Mutating a minibinder against a Bacteroidota HMA domain-containing protein

Target sequence: MIYVFITSVKTEQEVGQLKPHLNDLLKQAKWNFDLEDCDKILRIDIETEITQSIINLLKDKGFYCEELVD

Starting binder, 78 residues: NSLEKKRELFELLEEFKKLLKNKEDAEDIRERILSLLDIDEEERKEFISLYEAYIASGYDKEAKNRVIRFLRRLIIRQ

Backbone model:
């Protein structure tokens, strides 16, 4: 599945802070931040349900995180 | 399958964003995106209108954001 989140992550340093935690949670799944996007988009392609885990991780680190759903 | 189409649409979105960031012509990418989207005529017209408004504005940043956000919402709904 493809998950898309609006975030408040603004910098590569902040991505670097999250990266070890994201890698632990997502293992081999593909993910990326588009920091040039006005909504600071996090996109994740994984076969498991991960929405709440991602929201909890980002909020625990002090970032806004909202899943974009239809 | 619909997931493979959705992956392709997100890849095209990234190319579309890159072209718009660089103020490059994105009409070929726009047409390819439109060929894959399953949307009604009103949504098709609105996407085209937002892209053309961005061009007509002289590449205004807020107009760019509006077309990108609209397109992203259409892709998520696929």
């Amino acid at each position: 599945m493809i998950y898309v989140f609006i975030t408040s992550v603004k910098t590569e340093q902040e991505v670097g802070q999250l990266k070890p935690h994201l890698n632990d949670l997502l293992k081999q799944a593909k993910w990326n931040f588009d920091l040039e996007d006005c909504d600071k988009i996090l996109r994740i392609d994984i076969e498991t349900e991960i929405t709440q885990s991602i929201i909890n991780l980002l909020k625990d680190k002090g970032f806004y995180c909202e899943e974009l759903v239809d | 399958n619909s997931l493979e189409k959705k992956r392709e649409l997100f890849e095209l979105l990234e190319e579309f964003k890159k072209l718009l960031k660089n103020k490059e012509d994105a009409e070929d990418i726009r047409e390819r995106i439109l060929s894959l989207l399953d949307i009604d005529e009103e949504e098709r017209k609105e996407f085209i209108s937002l892209y053309e408004a961005y061009i007509a504005s002289g590449y205004d940043k807020e107009a760019k954001n509006r077309v990108i956000r609209f397109l992203r919402r259409l892709i998520i709904r696929q």

The site on this HMA domain-containing protein combined strands, carrying Ile2, Val4, Asp34, Ile41, Arg43 and Asp45, with loops carrying Glu36 to Asp39 and Leu68 to Asp70. The binder met it with helices 1 and 4, and every mutation below was in the binder. All structures and binding outcomes were computed, not measured.

1. Mutating arginine 77 to lysine in helix 4 left predicted affinity about the same. Lysine still rested against the target's Asp70 but lost the salt bridge, suggesting that this bridge mattered little. The starting design stayed in place.

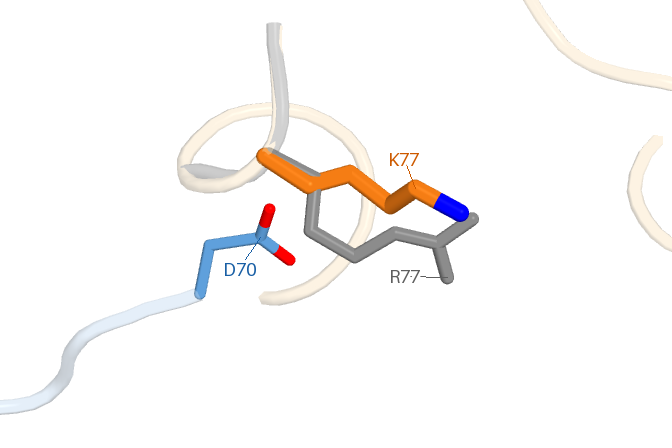
Arginine 77 to lysine by target Asp70, with old side chains gray, new ones orange and target residues blue. These views use one predicted model apiece and draw its polar contacts as dashes; some don't hold up in repeat predictions, and the text doesn't count them.

2. With arginine 69 to glutamine, also in helix 4, predicted affinity fell sharply. A salt bridge to the target's Asp39 became a hydrogen bond, and new packing against its Cys38 did not compensate. This acidic loop apparently favored a full positive charge, and Arg69 was retained.

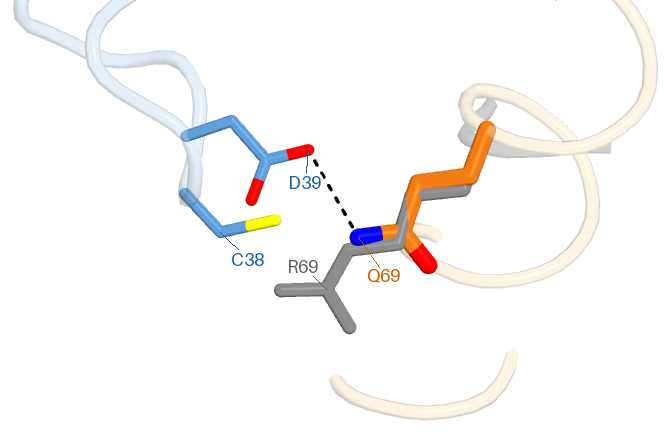
Arginine 69 to glutamine, with target Cys38 and Asp39.

3. Changing lysine 21 to proline in helix 1 was predicted to boost binding, giving a new best design so far. Proline gave up lysine's packing and salt bridge with target Glu36 and made no lasting contact itself. Elsewhere, Glu14 gained a hydrogen bond to target Asn32, while Arg72 and Ile76 packed against target Leu68 and Asp70, respectively. The benefit may therefore have been indirect.

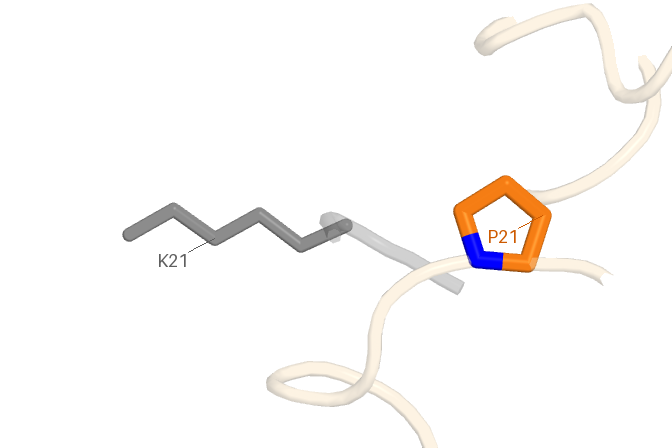
Lysine 21 to proline, with the old binder overlaid on the new pose and no target residue near enough to draw.

4. Aspartate 40 to serine, in a binder loop, was expected to make a weaker binder and was dropped. Neither side chain held a contact with the target. Arg7 stopped packing on target Ile2, but the contacts do not explain how that arose.

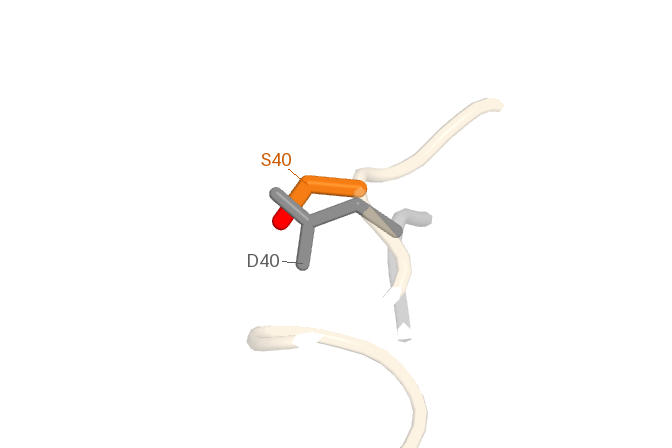
Aspartate 40 to serine, with no target residue in drawing range.

5. This step combined phenylalanine 10 to isoleucine, glutamate 14 to serine and lysine 17 to asparagine in helix 1. Predicted affinity dropped steeply, and all were discarded. Isoleucine kept the target's Ile2 and Arg43 but no longer reached Val4. Ser14 hydrogen-bonded to target Asp34 in place of glutamate's links to Asn32 and Arg43, and Asn17 lost the salt bridges to target Asp34 and Asp37. Any of these losses could have contributed.

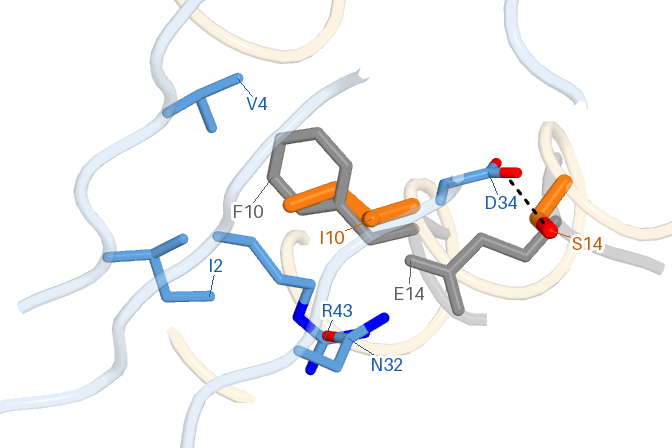
Phenylalanine 10 to isoleucine and glutamate 14 to serine, with target Ile2, Val4, Asn32, Asp34 and Arg43.

6. Proline 21 to arginine came with leucine 71 to alanine and arginine 73 to glutamine in helix 4. Predicted affinity rose, making this the best design so far. Arg21 formed salt bridges with target Asp34 and Glu36, and Gln73 added a hydrogen bond to the backbone of target Val69. Position 71 stayed out of contact. Both new interactions plausibly helped, though neither was tested alone.

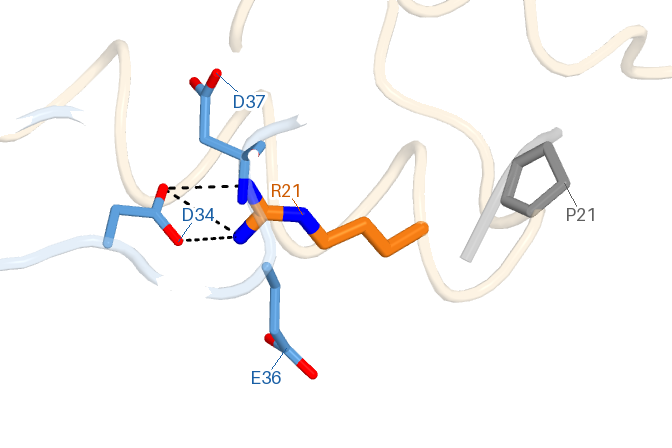
Proline 21 to arginine by target Asp34, Glu36 and Asp37, with the old binder overlaid on the new pose.

7. Together, lysine 6 to tryptophan in helix 1, arginine 21 to histidine and arginine 72 to methionine in helix 4 were predicted to diminish binding greatly, and were rejected. The variant could not be placed reliably on the target. Lys6 had packed on target Ile2, while the arginines had paired with target Asp34, Glu36, Asp37 and Asp39, so lost charge was a likely factor.

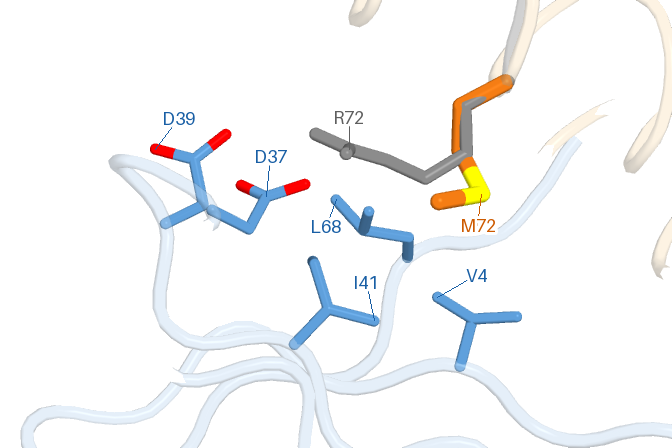
Arginine 72 to methionine, overlaid on the earlier pose, with target Val4, Asp37, Asp39, Ile41 and Leu68.

8. Phenylalanine 10 to tyrosine, lysine 17 to asparagine and isoleucine 76 to tyrosine in helix 4 gave what was expected to be a much weaker binder, which was set aside. Tyr10 preserved phenylalanine's packing, but Asn17 traded its salt bridges for a hydrogen bond to target Asp37. Tyr76 hydrogen-bonded to the backbone of target Leu68 yet lost contact with Val4. As in step 5, lost charge and poorer coverage of Val4 came together.

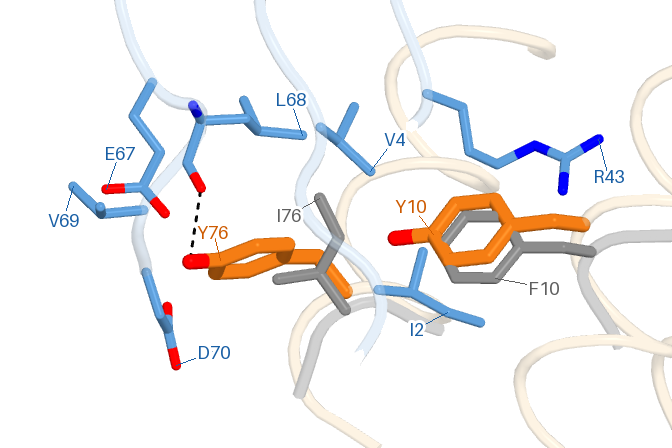
Isoleucine 76 and phenylalanine 10 to tyrosine, with target Ile2, Val4, Arg43 and Glu67 to Asp70.

9. On mutating glutamate 14 to arginine, predicted affinity fell, so glutamate stayed. It had sat near the like-charged target Asp34, but arginine found no stable partner, and Arg21 lost its bridge to that aspartate. The target's nearby Arg43 may have made a positive charge unwelcome.

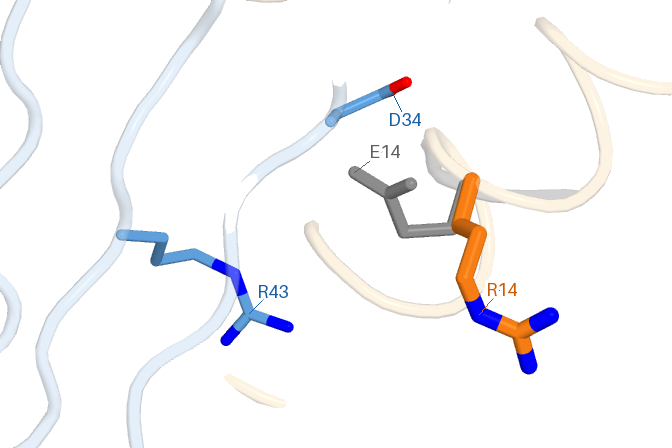
Glutamate 14 to arginine, with target Asp34 and Arg43.

10. Lysine 17 to glutamate, arginine 21 to asparagine and asparagine 65 to phenylalanine in helix 4 were predicted to diminish binding severely and were not kept. No dependable pose emerged. The helix 1 mutations removed positive charge and added negative charge where target Asp34, Glu36 and Asp37 had been bound, probably causing repulsion. Asn65 had lain against target Cys38, and its share in the loss was unclear.

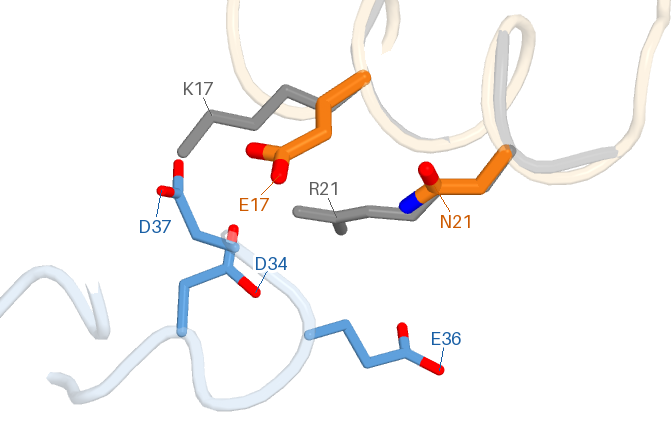
Lysine 17 to glutamate and arginine 21 to asparagine, overlaid on the earlier pose, with target Asp34, Glu36 and Asp37.

11. Arginine 72 to alanine, on its own, made predicted affinity plunge and left the binding pose uncertain. Arginine had bridged target Asp37 and Asp39 while packing on Ile41 and Leu68. Its charged tip and long aliphatic stem suited that mixed surface, and alanine offered neither. Arg72 was retained.

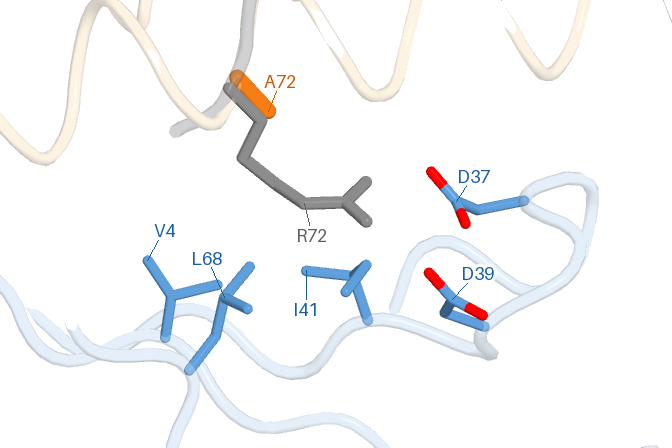
Arginine 72 to alanine, with target Val4, Asp37, Asp39, Ile41 and Leu68.

12. Next came arginine 7 to tyrosine in helix 1, arginine 72 to glutamine and arginine 77 to asparagine. The result was expected to be a far weaker binder, lacked a reliable pose and was discarded. The arginines had paired with target Asp45, Asp37, Asp39 and Asp70. Given step 11, losing Arg72 might have been enough.

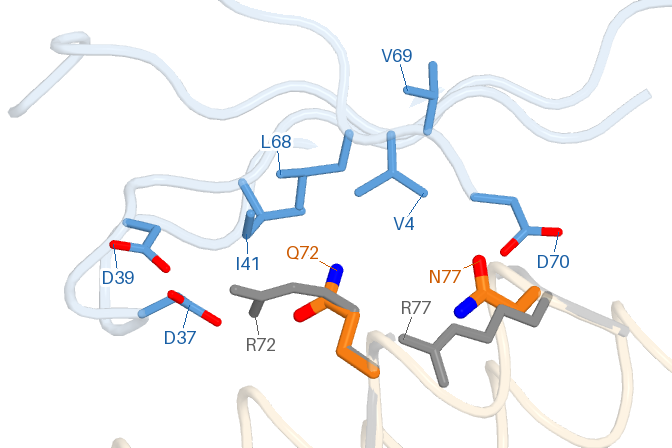
Arginine 72 to glutamine and arginine 77 to asparagine, overlaid on the earlier pose, with target Val4, Asp37, Asp39, Ile41 and Leu68 to Asp70.

13. Glutamate 14 to proline was predicted to diminish binding markedly and was dropped. Proline made no persistent target contact, and Arg21 again lost its bridge to target Asp34. Lacking a backbone amide hydrogen, proline may have distorted the middle of helix 1, whereas position 21 lay nearer its end.

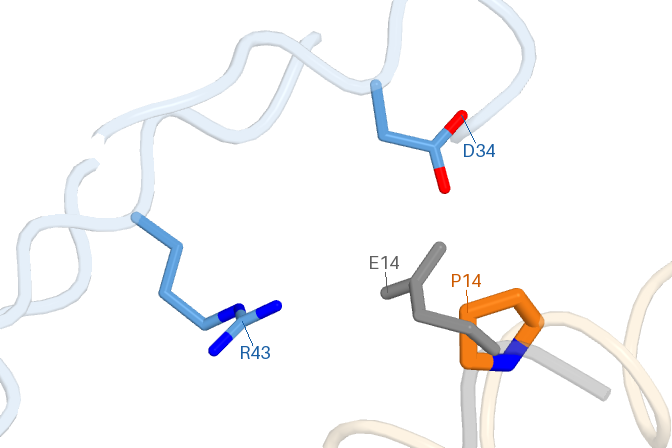
Glutamate 14 to proline, with target Asp34 and Arg43.

14. With glutamate 14 to phenylalanine, arginine 21 to leucine and arginine 72 to tyrosine, predicted affinity fell a long way, and none was kept. Phe14 only grazed target Asp34. Leu21 still packed on target Glu36, and Tyr72 covered target Val4, Ile41 and Leu68, but both arginines' salt bridges were gone. Packing apparently could not replace charge pairing.

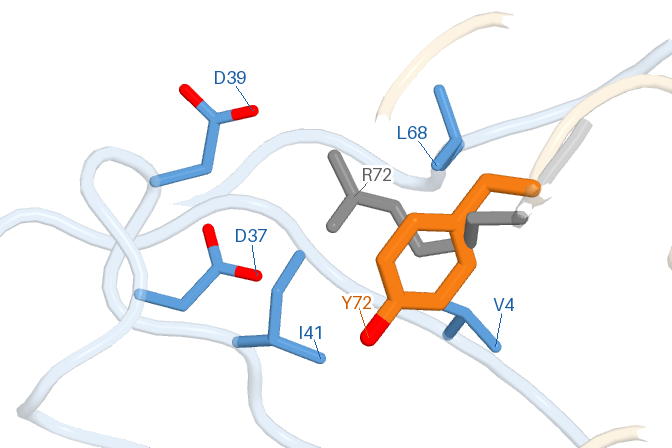
Arginine 72 to tyrosine, with target Val4, Asp37, Asp39, Ile41 and Leu68.

15. Arginine 7 to leucine, arginine 21 to asparagine and isoleucine 76 to serine were expected to make a much weaker binder and were rejected. The pose was unresolved. The arginines had bridged target Asp45, Asp34 and Glu36, and small, polar serine was probably a poor substitute for isoleucine against target Val4, Leu68 and Val69.

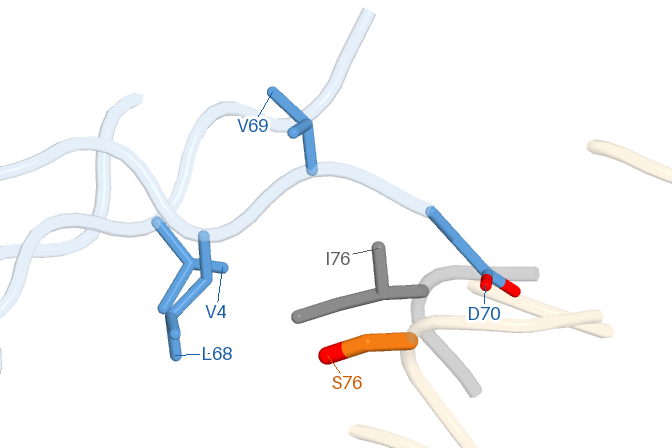
Isoleucine 76 to serine, with target Val4, Leu68, Val69 and Asp70.

16. Glutamate 14 to aspartate, tyrosine 54 to leucine in helix 3 and arginine 77 to serine were together predicted to boost binding, producing a new best design so far. The shorter Asp14 formed a salt bridge with target Arg43 and no longer crowded Asp34. Ser77 replaced arginine's bridge to target Asp70 with a hydrogen bond, and position 54 remained off the interface. Better charge placement was a plausible but unisolated cause.

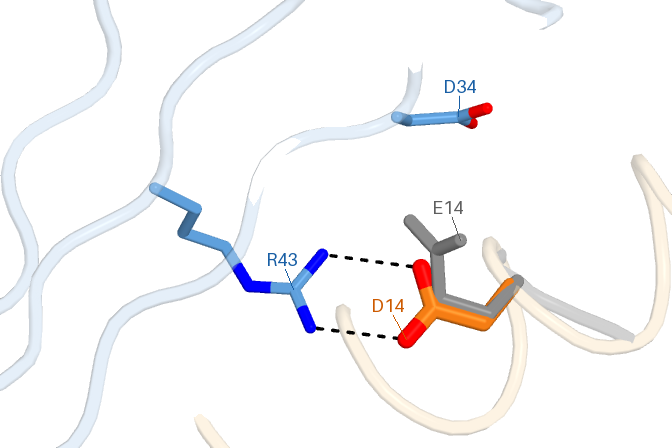
Glutamate 14 to aspartate, with target Asp34 and Arg43.

17. After arginine 7 to lysine, asparagine 65 to leucine and serine 77 to histidine, predicted affinity fell heavily, and the mutations were discarded. The old residues had engaged target Ile2 and Asp45, Cys38, and Asp70, respectively. With no trustworthy pose, the contacts could not show which mutation was responsible.

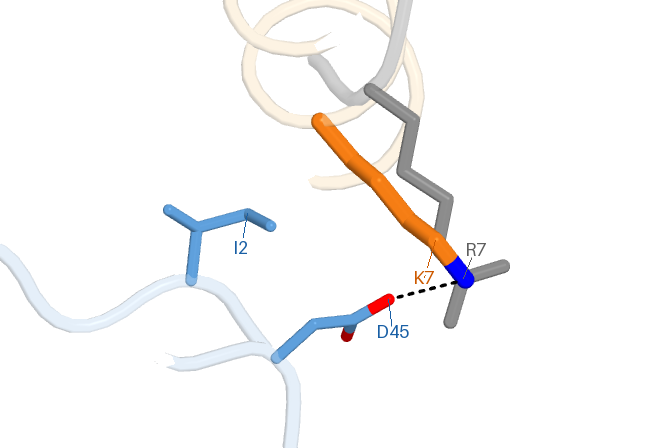
Arginine 7 to lysine, with target Ile2 and Asp45.

The best design overall came from step 16 and was expected to be a much stronger binder than the start. It carried Asp14, Arg21, Leu54, Ala71, Gln73 and Ser77.

Final sequence: NSLEKKRELFELLDEFKKLLRNKEDAEDIRERILSLLDIDEEERKEFISLYEALIASGYDKEAKNRVIRFARQLIISQ

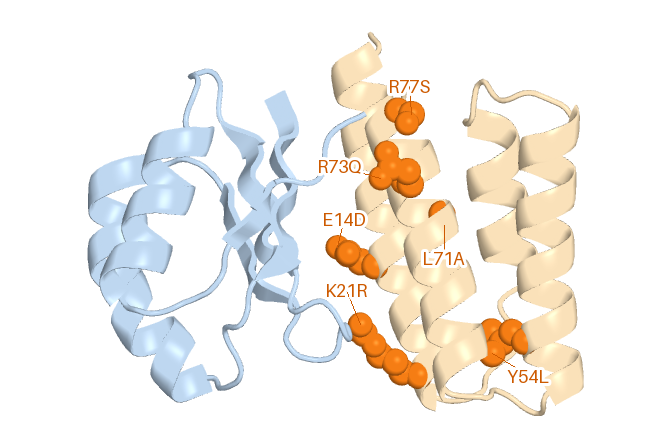
The final complex, with the target pale blue, the binder pale orange and side chains that differ from the start as orange spheres.

The predictions favored positive charge along the target's acidic stretch from Asp34 to Asp39. Single mutations supported the binder's Arg69 and Arg72 most directly, while Lys17, Arg21 and Arg7, the last facing target Asp45, were supported by combined steps. Beside these, the favored design had hydrophobic Phe10 and Ile76 covering target Ile2, Val4, Leu68 and Val69, a short acid at position 14 facing target Arg43, and Gln73 reaching the target backbone. Position 77 did not appear to need a charge. The changes to avoid, by these predictions, were neutral replacements for Arg69 or Arg72, arginine or proline at position 14, and probably anything that removed the charge at position 17 or uncovered target Val4.